Client: My target is a fungal protein containing an extradiol ring-cleavage dioxygenase class III subunit B domain. The site is a set of largely hydrophobic strands flanked by helices and loops.

The target sequence: MGFGLVLNVVSLFKTEDPIQHYHLGQAVAKLREENIQIIVSGMAVHNLRDLRFTSGDPTLMAYTASFDEALKDAVTTPPAQREKALADLLKRGDARQAHPTFDHLLPIHVGAGAAGEDVGKRLWTLKEGSMSWAQFRFGDVGAE

The starting minibinder, 63 residues: MSEEEILDKEGGVWFIPLEKIMEASSLKLSDSNPEELFEVAADYLEKILGRRPRRLLLIFPSR

Predicted starting complex, target first:
Amino acid sequence: MGFGLVLNVVSLFKTEDPIQHYHLGQAVAKLREENIQIIVSGMAVHNLRDLRFTSGDPTLMAYTASFDEALKDAVTTPPAQREKALADLLKRGDARQAHPTFDHLLPIHVGAGAAGEDVGKRLWTLKEGSMSWAQFRFGDVGAE
Amino acid sequence: MSEEEILDKEGGVWFIPLEKIMEASSLKLSDSNPEELFEVAADYLEKILGRRPRRLLLIFPSR
């Protein structure tokens, strides 16, 4: 039987502040030295208001393609510049289209804060209409 | 080589949509307790790692 800790990221950070979320990640980073896997859950693009093409072939929104790629670029940025690259995502012209609220984006900032000097990489992505289901990892897991 | 030797170099950090983690179970977030959420997340990572993680931290949005 494993031992786990489940933390619901509540809206205690009322300002949608990417730096506060990054700092939360830094505060939990030491748990990795205790062989703890850290899963942060969110979405690369999450716009339920534009999710209207559920029958037939849904149109991929331009912001889904552009923000999914921008997030991948920020995640794969060298660690020394990664906090700013991720914070700058919220300033993009397409940010509020990709995320009308940032609650599904900000978990990646927690993950990056916990990642320390580990390189980020995109495991894969799936873009559908106004949603992206991209997955990322920081650090090695063995085989590439 | 023991499972602990492979995993203990350092815990990983993963960004994974909660829907994908919970997709294989019948659990709903509103009906789940922490132990149930741990087991679902551990099951998910086990598929990727080839062995079950002994400890994890799951962080997700309130909505």

Consultant: All structures and binding effects here are computed predictions, not measurements. Each variant swaps binder residues in the current lead, initially your starting design.

Client: In L57Y/S62H, Leu57 originally rests against target Leu5, Val28 and Ile38, and Ser62 against target Val10. Is predicted binding tighter or looser?

Consultant: Looser, as modelled, so the start stays. Tyr57 hydrogen-bonds to target Asn8 and reaches Leu31, while His62 only grazes target Ser11. Binder Leu56 loses its backbone bond to target Leu5, so the bulkier ring may disturb strand pairing.

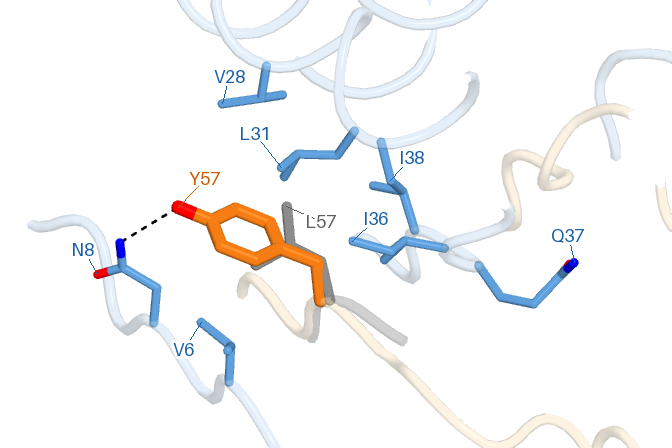
L57Y near target Asn8, Val28, Leu31 and Ile38, with the old side chain gray, the new one orange and target residues blue. Throughout, dashed lines are the polar contacts of just the one model drawn; the text follows the consensus of the predictions, so the two can differ.

Client: Leu18 skims target Ser41, and Ile59 sits against target Leu7, Val9 and Val40. Does L18Y/I59A improve predicted affinity?

Consultant: No, predicted affinity is far poorer. Tyr18 gains backbone bonds to target Ser41 and Gly42, but Ala59 packs only against target Val40, and the binder shifts. Lost hydrophobic bulk at 59 is a plausible cause.

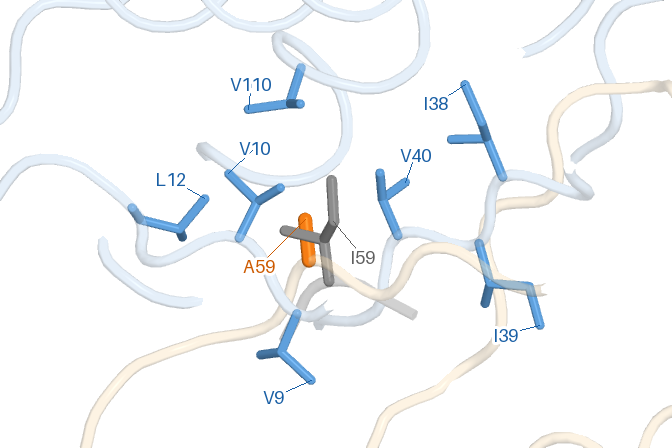
I59A beside target Val9, Ile39 and Val40.

Client: Any predicted benefit from E10Q/V13L/I16L/L56E? Glu10 forms a salt bridge with target Arg32, Val13 meets target Ala114 and Phe138, Ile16 touches target Ile39, and Leu56 pairs with target Leu5.

Consultant: None, it is a large predicted liability. The new leucines add contacts, but Gln10 loses the salt bridge, and Glu56 loses its backbone pairing and lies against target Ile39. A charge on that greasy surface may be costly, though no swap is isolated.

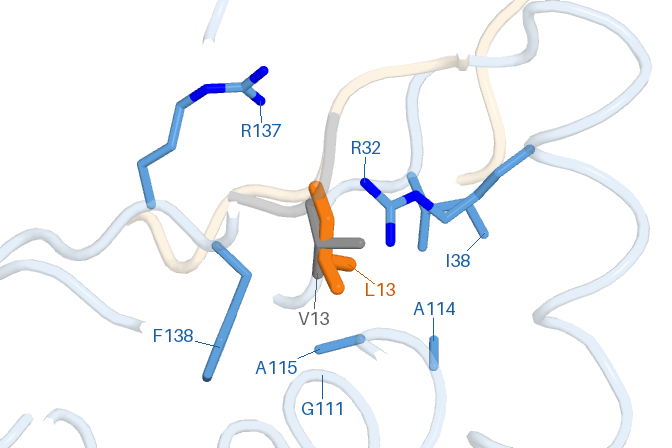
V13L among target Arg32, Ile38, Ala114, Ala115 and Phe138.

Client: L57A/F60M removes Leu57's side-chain bulk from beside target Val28 and replaces Phe60, which lies along target Val6, Leu7 and Asn8. Tighter or looser in the model?

Consultant: Neither; predicted binding is about the same, and the lead stands. Ala57 loses its packing but keeps backbone bonds to target Gln37 and Ile39, while Met60 pairs with target Val10. At 57, the backbone may matter more than the side chain.

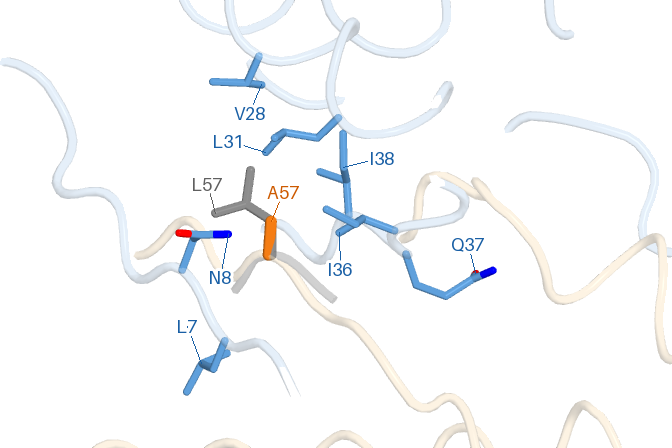
L57A facing target Val28, Leu31 and Ile38.

Client: Arg54 only brushes target Phe3, whereas Phe60 pairs with target Leu7 and Val9. Does R54S/F60D give better computed affinity?

Consultant: No, poorer computed affinity. Ser54 and Asp60 make backbone bonds to target Leu5 and Val10 respectively, but binder Ile16 loses contact with target Ser41 and Gln135. Aspartate may also pay for shedding water at the interface.

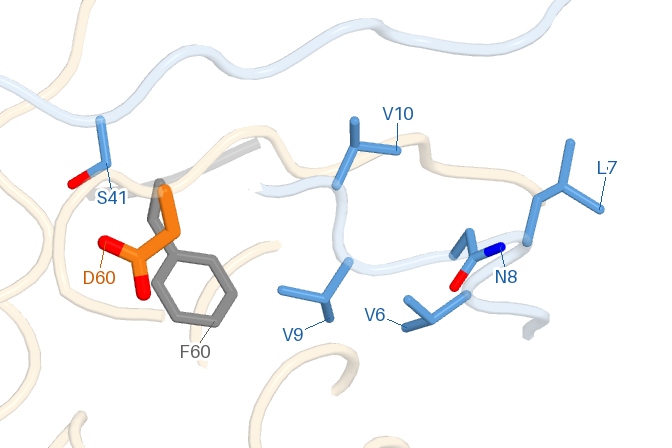
F60D alongside target Asn8, Val9, Val10 and Ser41.

Client: Any expected gain from L7F/L37I/R54E/L56Y? Leu7 and Arg54 hardly reach the target, Leu37 touches target Val6, and Leu56 leans on target Gln37.

Consultant: No predicted benefit, no harm, so nothing is kept. Tyr56 retains its backbone pairing and adds target Ile39, while the other new residues make little contact. Position 56 apparently accommodates a ring.

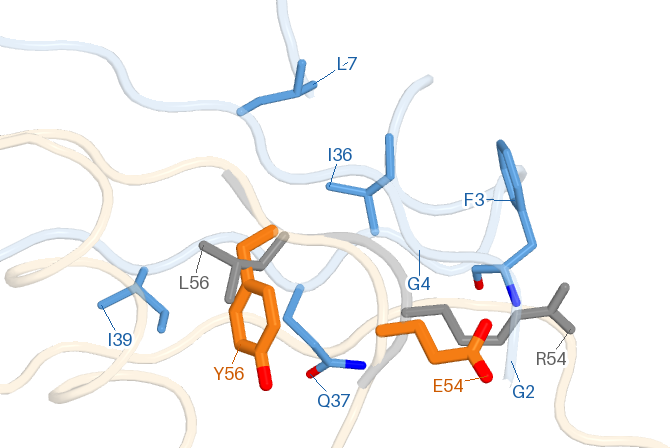
L56Y and R54E near target Phe3, Gln37 and Ile39.

Client: Glu19 touches target Trp133, Leu49 target Val141, Leu56 target Gln37, and Ile59 target Val40. Is E19F/L49P/L56Q/I59V predicted to bind more tightly or more loosely?

Consultant: Far more loosely, by prediction. No reliable bound arrangement emerges, so contacts cannot explain it. Proline might disrupt the helix at 49, but that is conjecture.

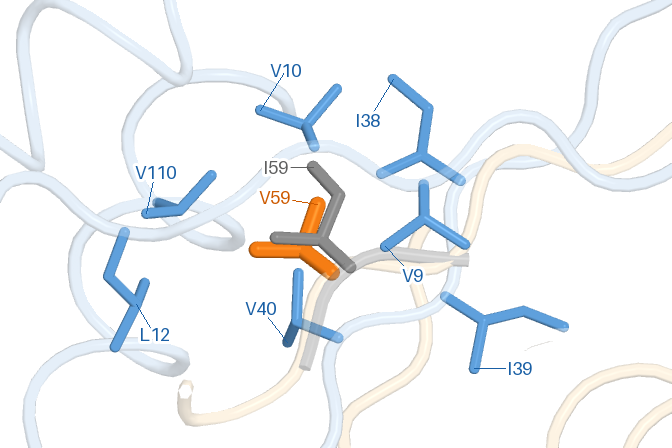
I59V with target Val9, Val40 and Val110.

Client: Does F38M/L49N/R54H/S62G raise modelled affinity? Phe38 covers target Phe3 and Gly4, Leu49 meets target Val141, Arg54 grazes target Phe3, and Ser62 touches target Val10.

Consultant: No, modelled affinity is about equal, and the start remains. Met38 touches target Gly4 and Leu5, Asn49 hydrogen-bonds to target Arg137, and Gly62's backbone bonds to target Asn8; His54 stays marginal. These gains may offset losses, including binder Glu10's salt bridge.

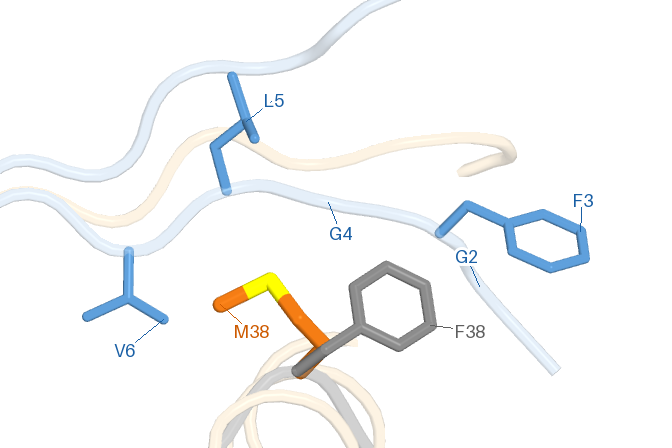
F38M near target Phe3, Gly4 and Leu5.

Client: Any predicted benefit from E10R/G12T/F38T/R55N? Glu10 lies by target Arg32 and Asp118, Gly12 pairs with target Ile38, Phe38 touches target Phe3, and Arg55 bonds to target Glu34's backbone.

Consultant: Neither benefit nor harm is predicted, so the lead is unchanged. Arg10 bridges to target Asp118 but faces the positive Arg32, perhaps an even trade. Thr12 reaches target Arg137, Thr38 makes little contact, and Asn55 bonds to target Leu5's backbone.

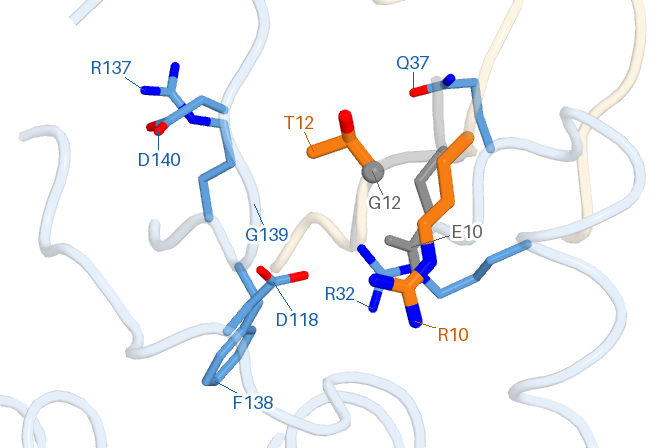
G12T and E10R by target Arg32, Asp118 and Arg137.

Client: E10K/Y44H replaces Glu10, salt-bridged to target Arg32, and Tyr44, hydrogen-bonded to target Gln135. Is expected binding tighter or looser?

Consultant: Tighter in the prediction, making this the current lead. His44 keeps the hydrogen bond, while Lys10 still touches target Arg32 despite their like charges. Those contacts do not explain the gain. New backbone bonds from binder Ile16 and Leu18 to target Gly42 and Ser41 may contribute, but neither swap can be credited alone.

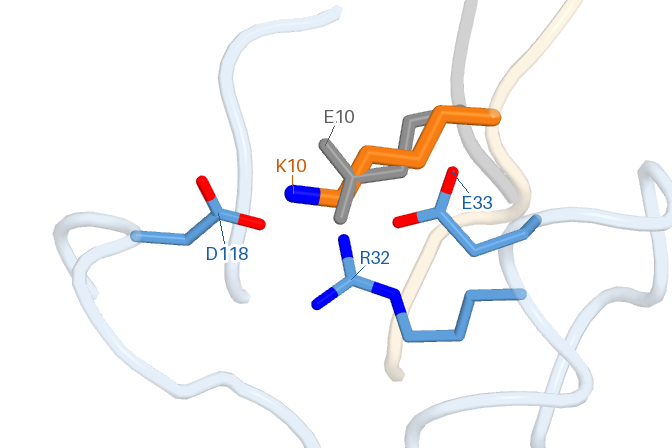
E10K beside target Arg32, Glu33 and Asp118.

Client: In this lead, Pro17 touches target Trp133 and Gln135, Glu39 has no steady partner, Phe60 meets target Ser41, and Pro61 meets target Ser41, Asp103 and His104. Does P17A/E39K/F60V/P61L improve predicted affinity?

Consultant: No, predicted affinity is poorer. Val60 pairs with target Val10 and Leu12, but Ala17 loses target Gln135 and Leu61 loses target Ser41; Lys39 stays unengaged. Removing prolines may also loosen the loops that follow the binder's strands.

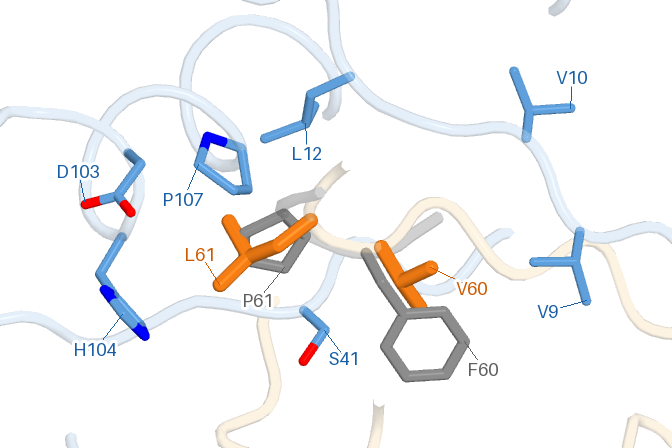
P61L and F60V near target Val10, Ser41, Asp103 and His104.

Client: Any modelled benefit from P17Y/E19T/K20F/I59Y? Pro17 and Lys20 touch target Trp133, Glu19 hydrogen-bonds to target His104, and Ile59 meets target Val9 and Val40.

Consultant: None, the modelled penalty is large. Tyr17 and Tyr59 gain contacts, the latter reaching target Ser11, Leu24 and Val110. Phe20 stays on target Trp133, but Thr19 disengages and binder Phe60 and Pro61 leave target Ser41. Alanine, valine and tyrosine at 59 all accompany large setbacks, suggesting a close fit for isoleucine, although other swaps are always present.

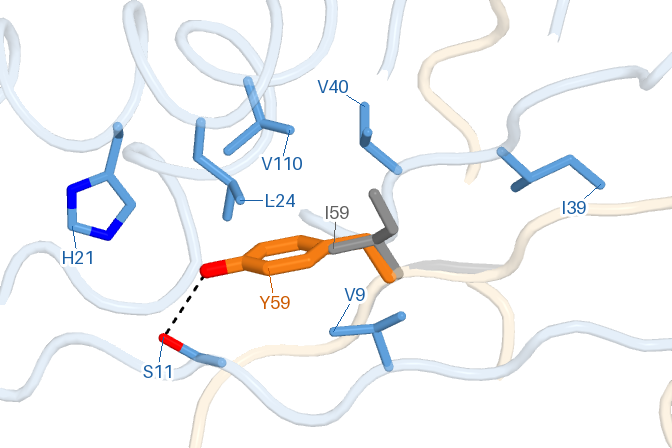
I59Y among target Val9, Ser11, Leu24 and Val110.

Client: Ile6 has no steady contact, while Phe15 nestles among target Val40, Gly42, Met43, Pro107, Ile108 and Phe136. Is I6Y/F15M computed to bind more tightly or more loosely?

Consultant: Neither; computed binding is similar, so the lead holds. Tyr6 finds no stable partner, and Met15 keeps the pocket contacts except target Pro107. A flexible hydrophobic side chain seems able to replace the ring.

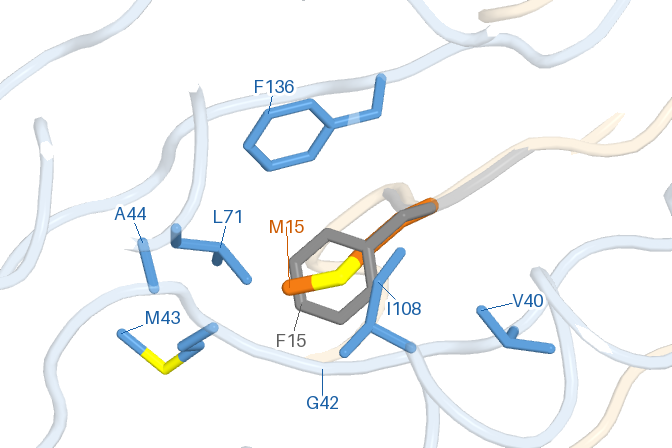
F15M amid target Val40, Met43, Ile108 and Phe136.

Client: Does I6Y/G12H/R51Y/F60K give better predicted affinity? Ile6 and Arg51 lack steady contacts, Gly12's backbone bonds to target Gln37 and Ile38, and Phe60 touches target Ser41.

Consultant: Yes, better predicted affinity, and all four swaps join the current lead. Tyr6 and Tyr51 hydrogen-bond to target Asn35. His12 adds packing against target Arg137, Gly139 and Asp140, and Lys60 touches target Val9 while pairing with target Val10 and Leu12. Engaging these polar loops may help, though the credit belongs to the set.

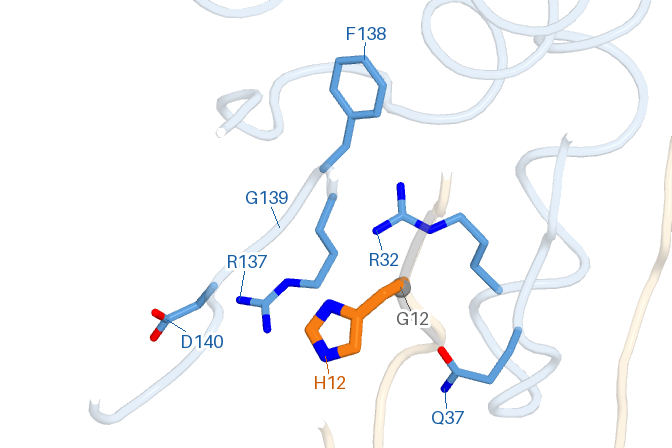
G12H near target Arg137, Gly139 and Asp140.

Client: Tyr6 now holds target Asn35, and Lys60 pairs with target Val10 and Leu12. Any expected benefit from Y6R/K60L?

Consultant: None, it is a predicted liability. Arg6 has no steady contact, Leu60 loses the backbone pairing, and binder Lys9 and Tyr51 also release target Asn35. Either region could account for the decline.

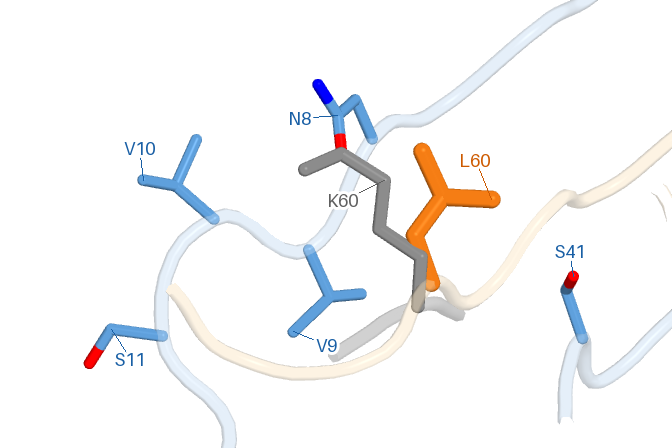
K60L beside target Val9, Val10 and Ser41.

Client: Phe15 fills the pocket around target Met43 and Ile108, and Pro34 just brushes target Leu7. Is F15G/P34A tighter or looser by prediction?

Consultant: Looser, by prediction. Gly15 keeps only its backbone bond to target Phe136, and Ala34 skims target Val6. Since methionine appears tolerated at 15, emptying the pocket is the likely problem.

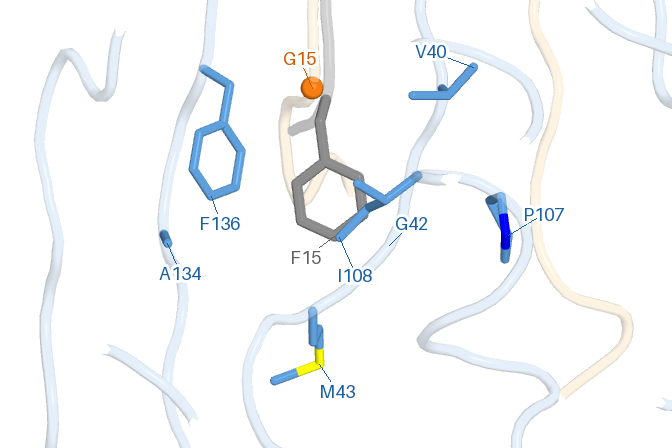
F15G with target Val40, Met43, Pro107, Ile108 and Phe136.

Client: Lys9 leans on target Asn35, to which Tyr51 hydrogen-bonds. Does K9R/Y51F improve computed affinity?

Consultant: No, computed affinity is poorer. Arg9 bonds to target Asn35 and Asp140, but Phe51, lacking the hydroxyl, disengages, and binder Tyr6 loses part of its hold on target Asn35. Disrupting that polar network may be the cost.

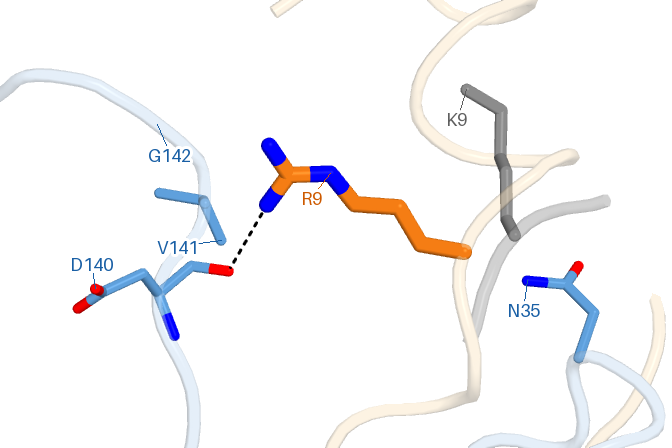
K9R near target Asn35 and Asp140.

Client: Which design comes out best overall?

Consultant: The one carrying I6Y/E10K/G12H/Y44H/R51Y/F60K. It is predicted to bind better than the start, with a confidently modelled interface.

Its sequence: MSEEEYLDKKGHVWFIPLEKIMEASSLKLSDSNPEELFEVAADHLEKILGYRPRRLLLIKPSR

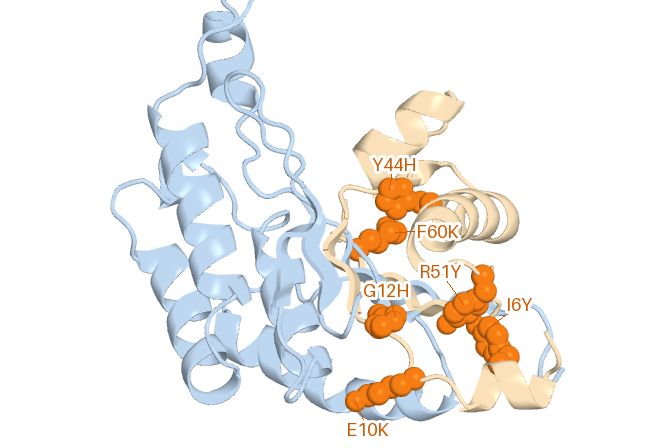
The whole final complex, with the target pale blue, the binder pale orange and side chains that differ from the start as orange spheres.

Client: What does this target want from a binder?

Consultant: The predictions favor two binder strands, residues 13 to 16 and 55 to 60, pairing backbone to backbone with the target, notably along its Gln37 to Ser41 stretch. Binder Val13, Trp14, Phe15, Ile16 and Ile59 supply hydrophobic packing. Position 15 suits a large nonpolar side chain, phenylalanine or methionine, and 59 is safest as isoleucine. Tyrosine at 56 and alanine at 57 appear tolerated.

Around that core, they favor binder tyrosines at 6 and 51 that hydrogen-bond to target Asn35, histidines at 12 and 44, and lysines at 10 and 60, all supported only in combination.

They disfavor variants that empty the pocket at binder position 15, resize 59, put acids at 56 or 60, put tyrosine at 57, or replace the prolines at 17 and 61. Extra contacts alone do not ensure better predicted binding.